Scientist: The site on the fucose operon protein FucU from Pseudomonadota is mostly helical, with charged and polar side chains lying among nonpolar ones. How does a nanobody cover such a surface and make up for the water it displaces? Numbering runs sequentially along each chain, with no antibody scheme.

The target is: MLRNIDPLLGPELLSVLRAMGHGEDIAIVDRNYPAMSAGPQLIRQDAADGPRVLDAILSVLPLDKGAQTVTRMEVRDKPAEILPVMSDFISVAKAHAPHLEVDSLPPTEFKERASKAVAIVVTGETRVYGNMLIRKGTLPV

The starting nanobody is: QLQLVESGGGLVQAGGSMRLSCAASRNFNINFMGWHRQAPGKQRELVAKIILNYISYADSVKGRFTISRDNTKNTVYLQMNSLKVEDTAVYYCAASESGSIELYWGQGTQVTVSS

Colleague: All the structures and binding outcomes here are computed, with none measured. Each variant is made from, and compared with, the best design so far, the incumbent.

Scientist: What does N29→D do, in the binder's CDR1?

Colleague: N29 has no lasting contact with the target. Predicted binding is essentially unchanged, so the incumbent stays. The aspartate finds no partner either, which probably explains why its charge matters little.

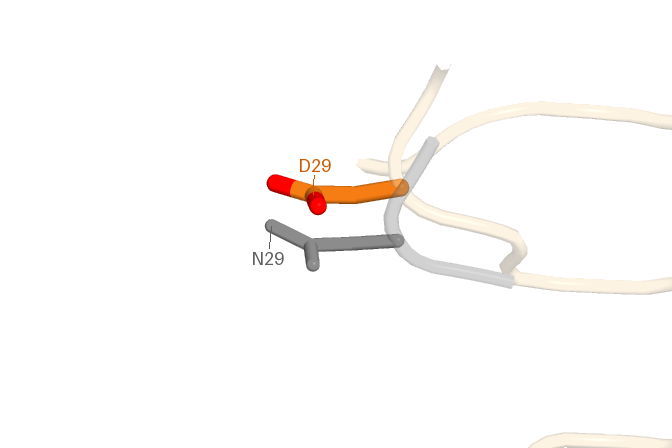
N29→D, with the old side chain gray and the new one orange; target residues, otherwise blue, are too distant to be drawn. The close-ups each come from a single predicted structure, whose polar contacts are dashed; a bond that most other predictions lack is treated as absent in the text.

Scientist: And I51→E in CDR2?

Colleague: I51 rests against the target's D55 and V92. Predicted affinity is lower, and isoleucine stays. The variant cannot be placed reliably on the target; plausibly, a carboxylate is unwelcome between another acid and a nonpolar valine.

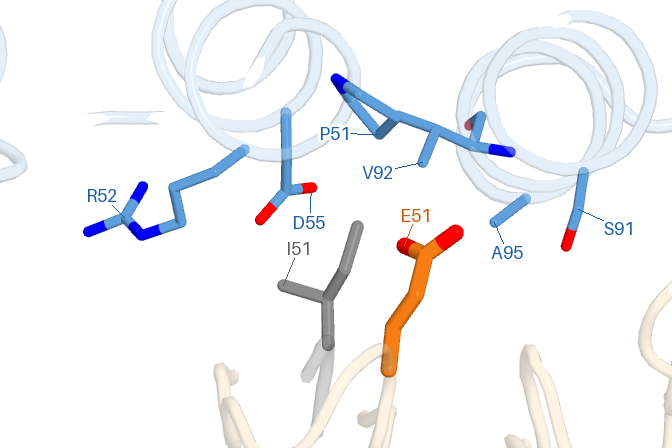
I51→E beside target residues including R52, D55 and V92.

Scientist: What about L103→F in CDR3?

Colleague: L103 lies against the target's K94. This substitution is predicted to strengthen binding greatly, and it is carried forward. Phenylalanine covers both K94 and A95 of the target, so its broad ring may suit the lysine's hydrocarbon stem and the alanine's methyl group. Other contacts shift too, with binder Y54 gaining a hydrogen bond to target D55.

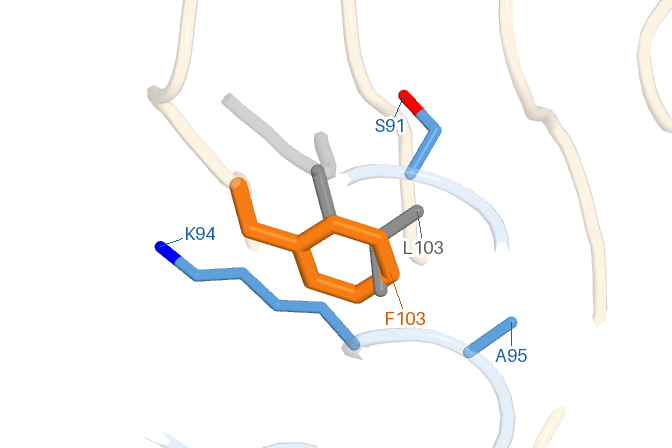
L103→F with target S91, K94 and A95.

Scientist: Suppose the same loop takes G99→M.

Colleague: The backbone of G99 hydrogen-bonds to target S87. Predicted affinity is about the same, so glycine remains. Methionine keeps that bond and reaches target P84, but an added contact evidently need not bring a net gain.

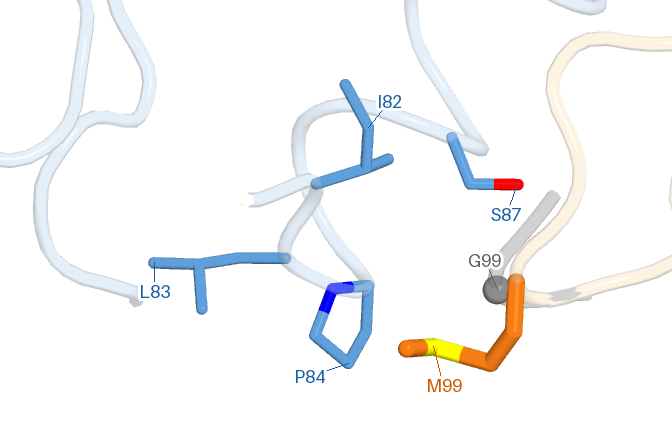
G99→M with target I82, L83, P84 and S87.

Scientist: How does F32→N fare in CDR1?

Colleague: F32 sits against target A95. By the model, the variant is far less likely to bind, and it is dropped. No dependable bound arrangement emerges. A small polar amide is presumably a poor replacement for nonpolar cover over the alanine.

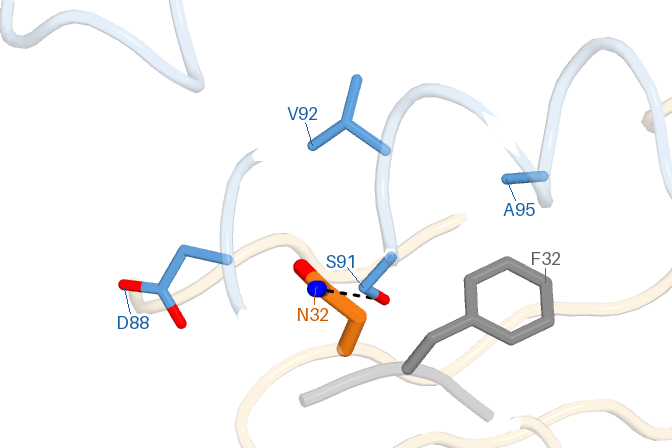
F32→N with target D88, S91, V92 and A95.

Scientist: What happens with S96→G in CDR3?

Colleague: S96 hydrogen-bonds to target S91. Predicted binding is improved, making this the incumbent. Glycine only grazes that serine, while binder N31 and I51 settle against target D88 and D55 respectively, and binder Y54 moves its hydrogen bond from target D55 to R52. Removing the side chain may let the surfaces fit together better.

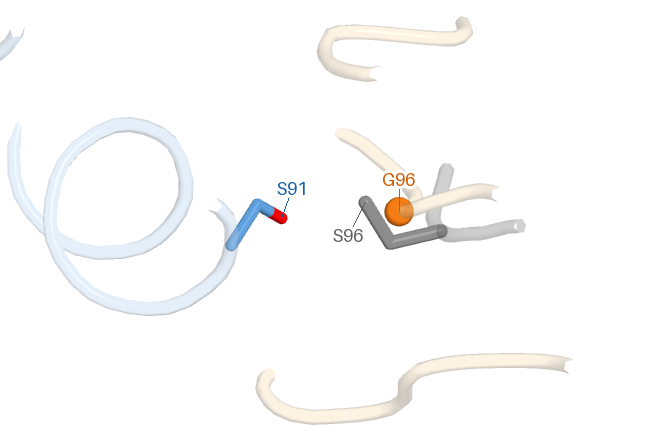
S96→G with target S91.

Scientist: What if I51→T, Y54→L, E97→Y and G99→R come together?

Colleague: In CDR2, I51 contacts target D55 and V92, and Y54 leans on and hydrogen-bonds to target R52. In CDR3, E97 skims target S87 and S91, and G99 has its backbone bond to S87. Predicted affinity is much lower, and none is kept. The variant's placement is uncertain, and no single substitution can be blamed, though losing the CDR2 contacts could contribute.

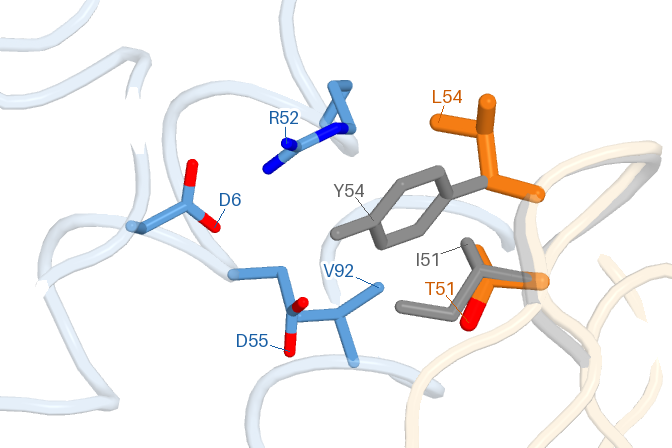
Y54→L and I51→T, laid onto the earlier design's pose, with target D6, R52, D55 and V92.

Scientist: And F32→L?

Colleague: The phenylalanine still meets target A95. The variant is more likely to bind, by the model, and becomes the incumbent. Leucine lies against target S91, while the binder's framework L46 takes up contact with A95. Unlike asparagine, leucine keeps the position nonpolar, and it may fit against the helix more easily than a ring.

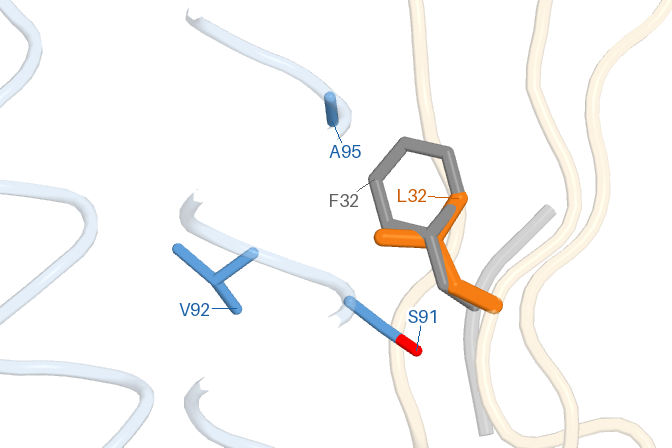
F32→L with target S91, V92 and A95.

Scientist: What does L52→Y do in CDR2?

Colleague: L52 makes only glancing contact with target D88. Predicted affinity is higher, and tyrosine is carried forward. It both rests on that aspartate and hydrogen-bonds to it, probably benefiting from a hydroxyl that leucine cannot offer. Binder I51 also shifts from target V92 to D88.

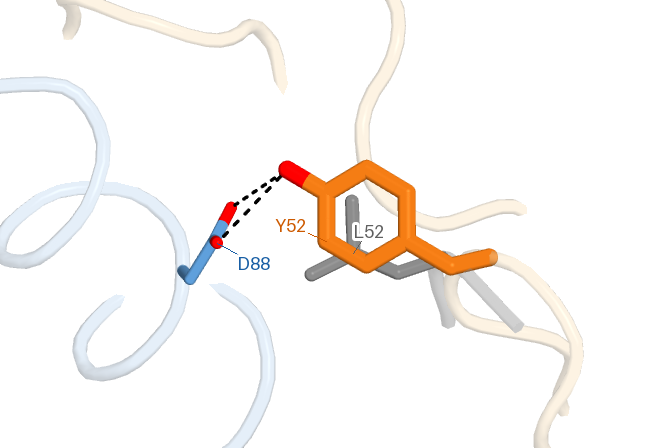
L52→Y with target D88.

Scientist: Take N31→L, Y54→K, S56→R and F103→Q as one variant.

Colleague: In CDR1, N31 hydrogen-bonds to target D88, S91 and the backbone of S87. Y54 bonds to target R52 and D55, S56 brushes that same aspartate, and F103 covers target S91, K94 and A95. The combination is predicted to weaken binding greatly, so the incumbent stands. There is no trustworthy pose to inspect. Lost hydrogen bonds, lost aromatic surface and positive charge near target R52 are all possible causes, and this variant cannot separate them.

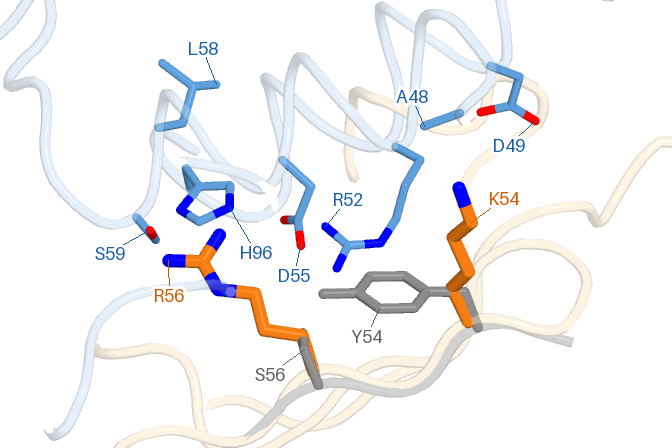
Y54→K and S56→R, laid onto the earlier design's pose, with target residues including R52, D55 and S59.

Scientist: How about F28→S, I51→F, S98→V and S100→T together?

Colleague: F28 in CDR1 has no regular partner, and I51 contacts target D88. In CDR3, S98 lightly meets target P84 and S87, as S100 does target I82 and S87. Predicted binding is improved, and all four enter the incumbent. F51 spans target P51, D88 and V92, and V98 rests on target P84, while S28 stays out of contact and T100 remains marginal. Nonpolar cover on the prolines may outweigh the hydrogen bonds that binder Y54 loses, but no substitution can be credited alone.

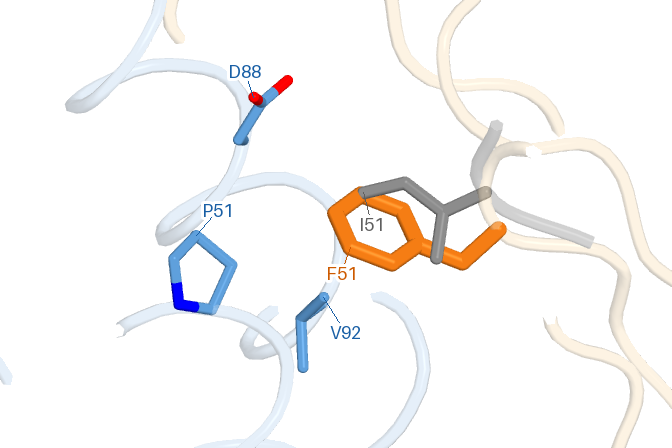
I51→F with target P51, D88 and V92.

Scientist: What follows from T100→Y?

Colleague: T100 just grazes target I82 and S87. By the model, the variant is about as likely to bind, so threonine stays. Tyrosine makes the same faint contacts, suggesting that its extra bulk goes mostly into solvent.

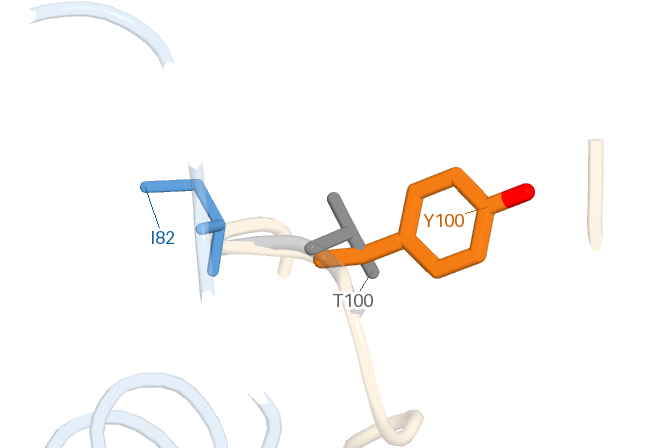
T100→Y with target I82.

Scientist: And L32→F, restoring the starting residue?

Colleague: L32 now contacts target S91 and A95. Predicted binding is reduced, and leucine is retained. Of those contacts, the ring keeps only A95. This agrees with the earlier swap and suggests that shape matters here as well as hydrophobicity.

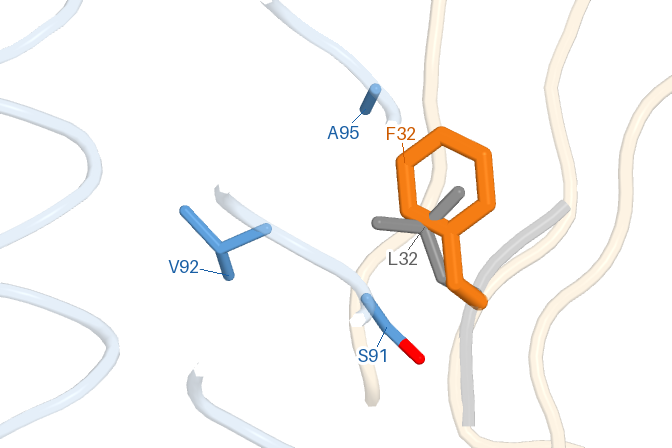
L32→F with target S91, V92 and A95.

Scientist: What does F103→Y do?

Colleague: F103 lies across target S91, K94 and A95. Predicted affinity holds about level, so phenylalanine stays. Tyrosine trades target S91 for P98, and the binder's framework H36 loses its hydrogen bond to the backbone of target A95. Either ring seems to serve, perhaps because both cover K94 and A95.

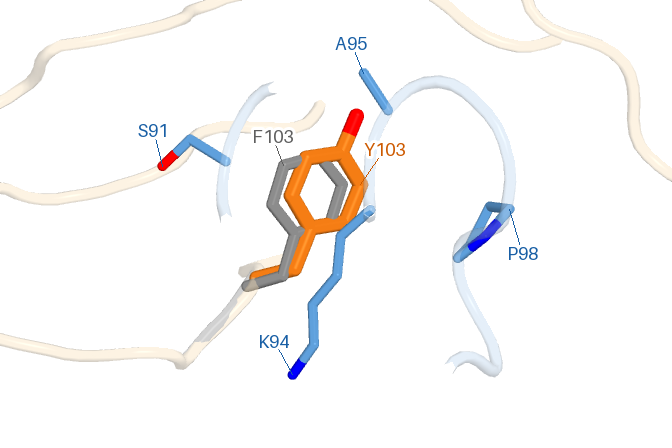
F103→Y with target S91, K94, A95 and P98.

Scientist: And N53→D in CDR2?

Colleague: N53 makes no persistent contact with the target. Predicted binding is effectively unchanged, and the substitution is not kept. Aspartate likewise has no partner, the likely reason it is tolerated. Neighbouring Y54 gains a hydrogen bond to target D6 without evident benefit.

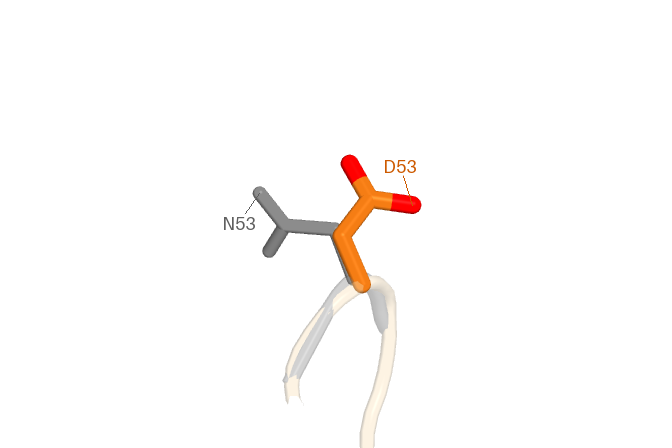
N53→D, with no target residue near enough to be drawn.

Scientist: How does I101→T fare in CDR3?

Colleague: I101 nestles against target I82 and I90, and its backbone hydrogen-bonds to target K94. The substitution is predicted to leave binding much as it is, so isoleucine remains. Threonine preserves all these contacts; being similarly branched and bearing a methyl group, it may supply enough of the same shape.

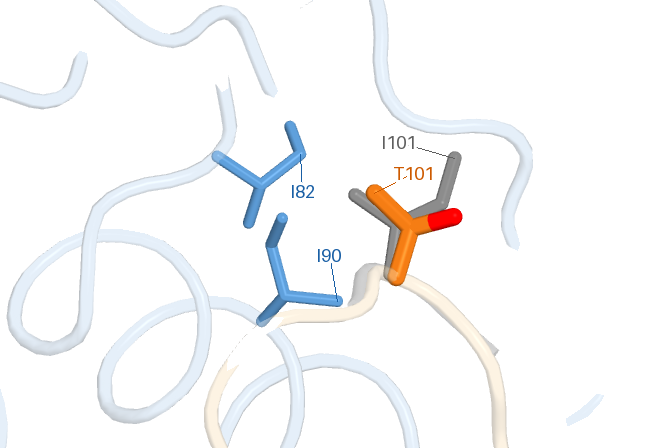
I101→T with target I82 and I90.

Scientist: What about S56→K in CDR2?

Colleague: In this incumbent, S56 has no stable contact. The variant is less likely to bind, by the model, and is set aside. Lysine only skims target D6 and S59, while binder K49 and Y54 gain hydrogen bonds to target H96 and D55 respectively. These contacts do not explain the decline.

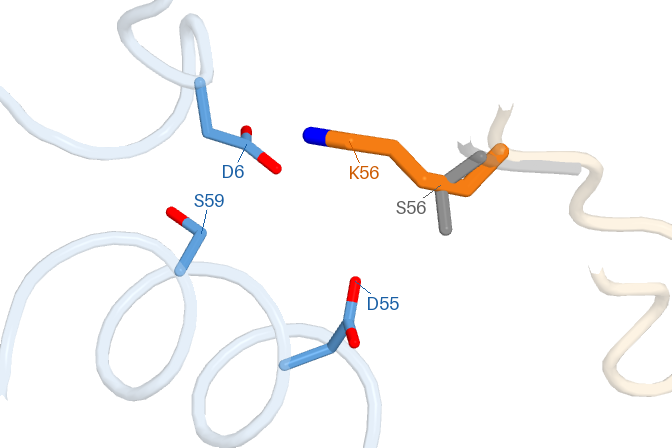
S56→K with target D6, D55 and S59.

Scientist: And L32→D?

Colleague: L32 sits against target S91 and A95. Predicted affinity is far lower, so leucine stays. Aspartate makes only faint contact with target S91, V92 and A95. It probably gives up nonpolar packing and puts a charge where it is poorly hydrated, in keeping with the result for asparagine.

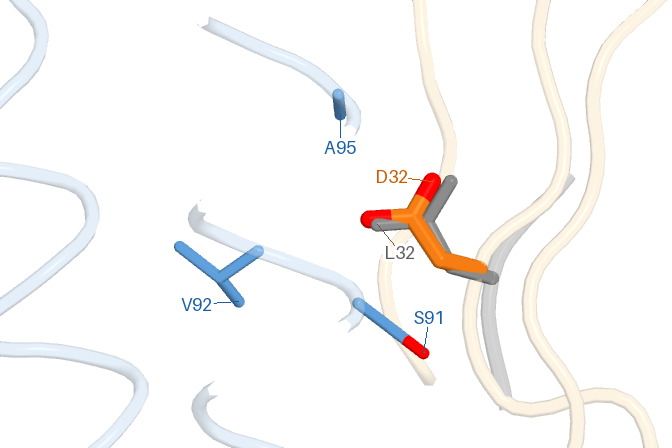
L32→D with target S91, V92 and A95.

Scientist: Which design comes out best overall?

Colleague: The incumbent carrying F28→S, F32→L, I51→F, L52→Y, S96→G, S98→V, S100→T and L103→F. Its predicted affinity is far higher than the starting nanobody's, and its interface is modelled with confidence.

Its sequence is: QLQLVESGGGLVQAGGSMRLSCAASRNSNINLMGWHRQAPGKQRELVAKIFYNYISYADSVKGRFTISRDNTKNTVYLQMNSLKVEDTAVYYCAAGEVGTIEFYWGQGTQVTVSS

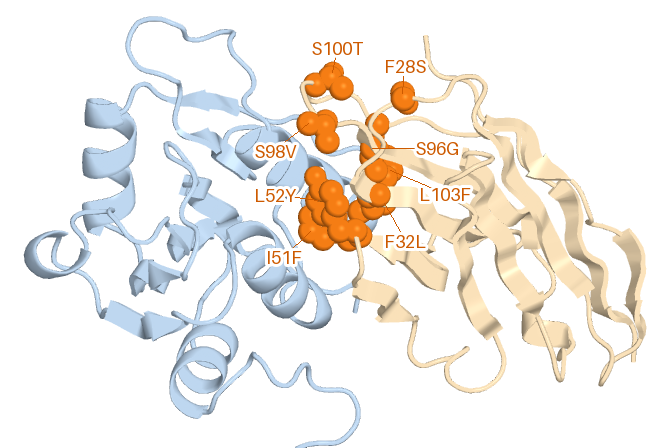
The whole final complex, with the target pale blue, the binder pale orange and side chains that differ from the start as orange spheres.

Scientist: So what does this target want from a binder?

Colleague: The predictions favor well-fitted nonpolar cover over the target's helix at S91, K94 and A95, from an aromatic ring at binder position 103 and leucine at 32, with glycine nearby at 96. They also favor tyrosine at 52, which joins binder N31 in hydrogen-bonding to target D88. Binder F51 and V98 cover the target's P51 and P84, though their support comes only from a combined variant.

The modelled interface also keeps a salt bridge from binder K49 to target D55, and backbone hydrogen bonds from binder G99 and I101 to target S87 and K94. Binder Y54 rests on target R52, and framework H36, D59 and W105 meet target A95, N4 and P98 respectively.

The predictions disfavor polar or acidic residues at binder position 32, glutamate at 51, lysine at 56, and the combinations that replace Y54 along with other contacting residues. The single substitutions at binder positions 29, 53, 99, 100 and 101 make little predicted difference, so the model favors a close fit against the helix over extra bulk or charge at the edges.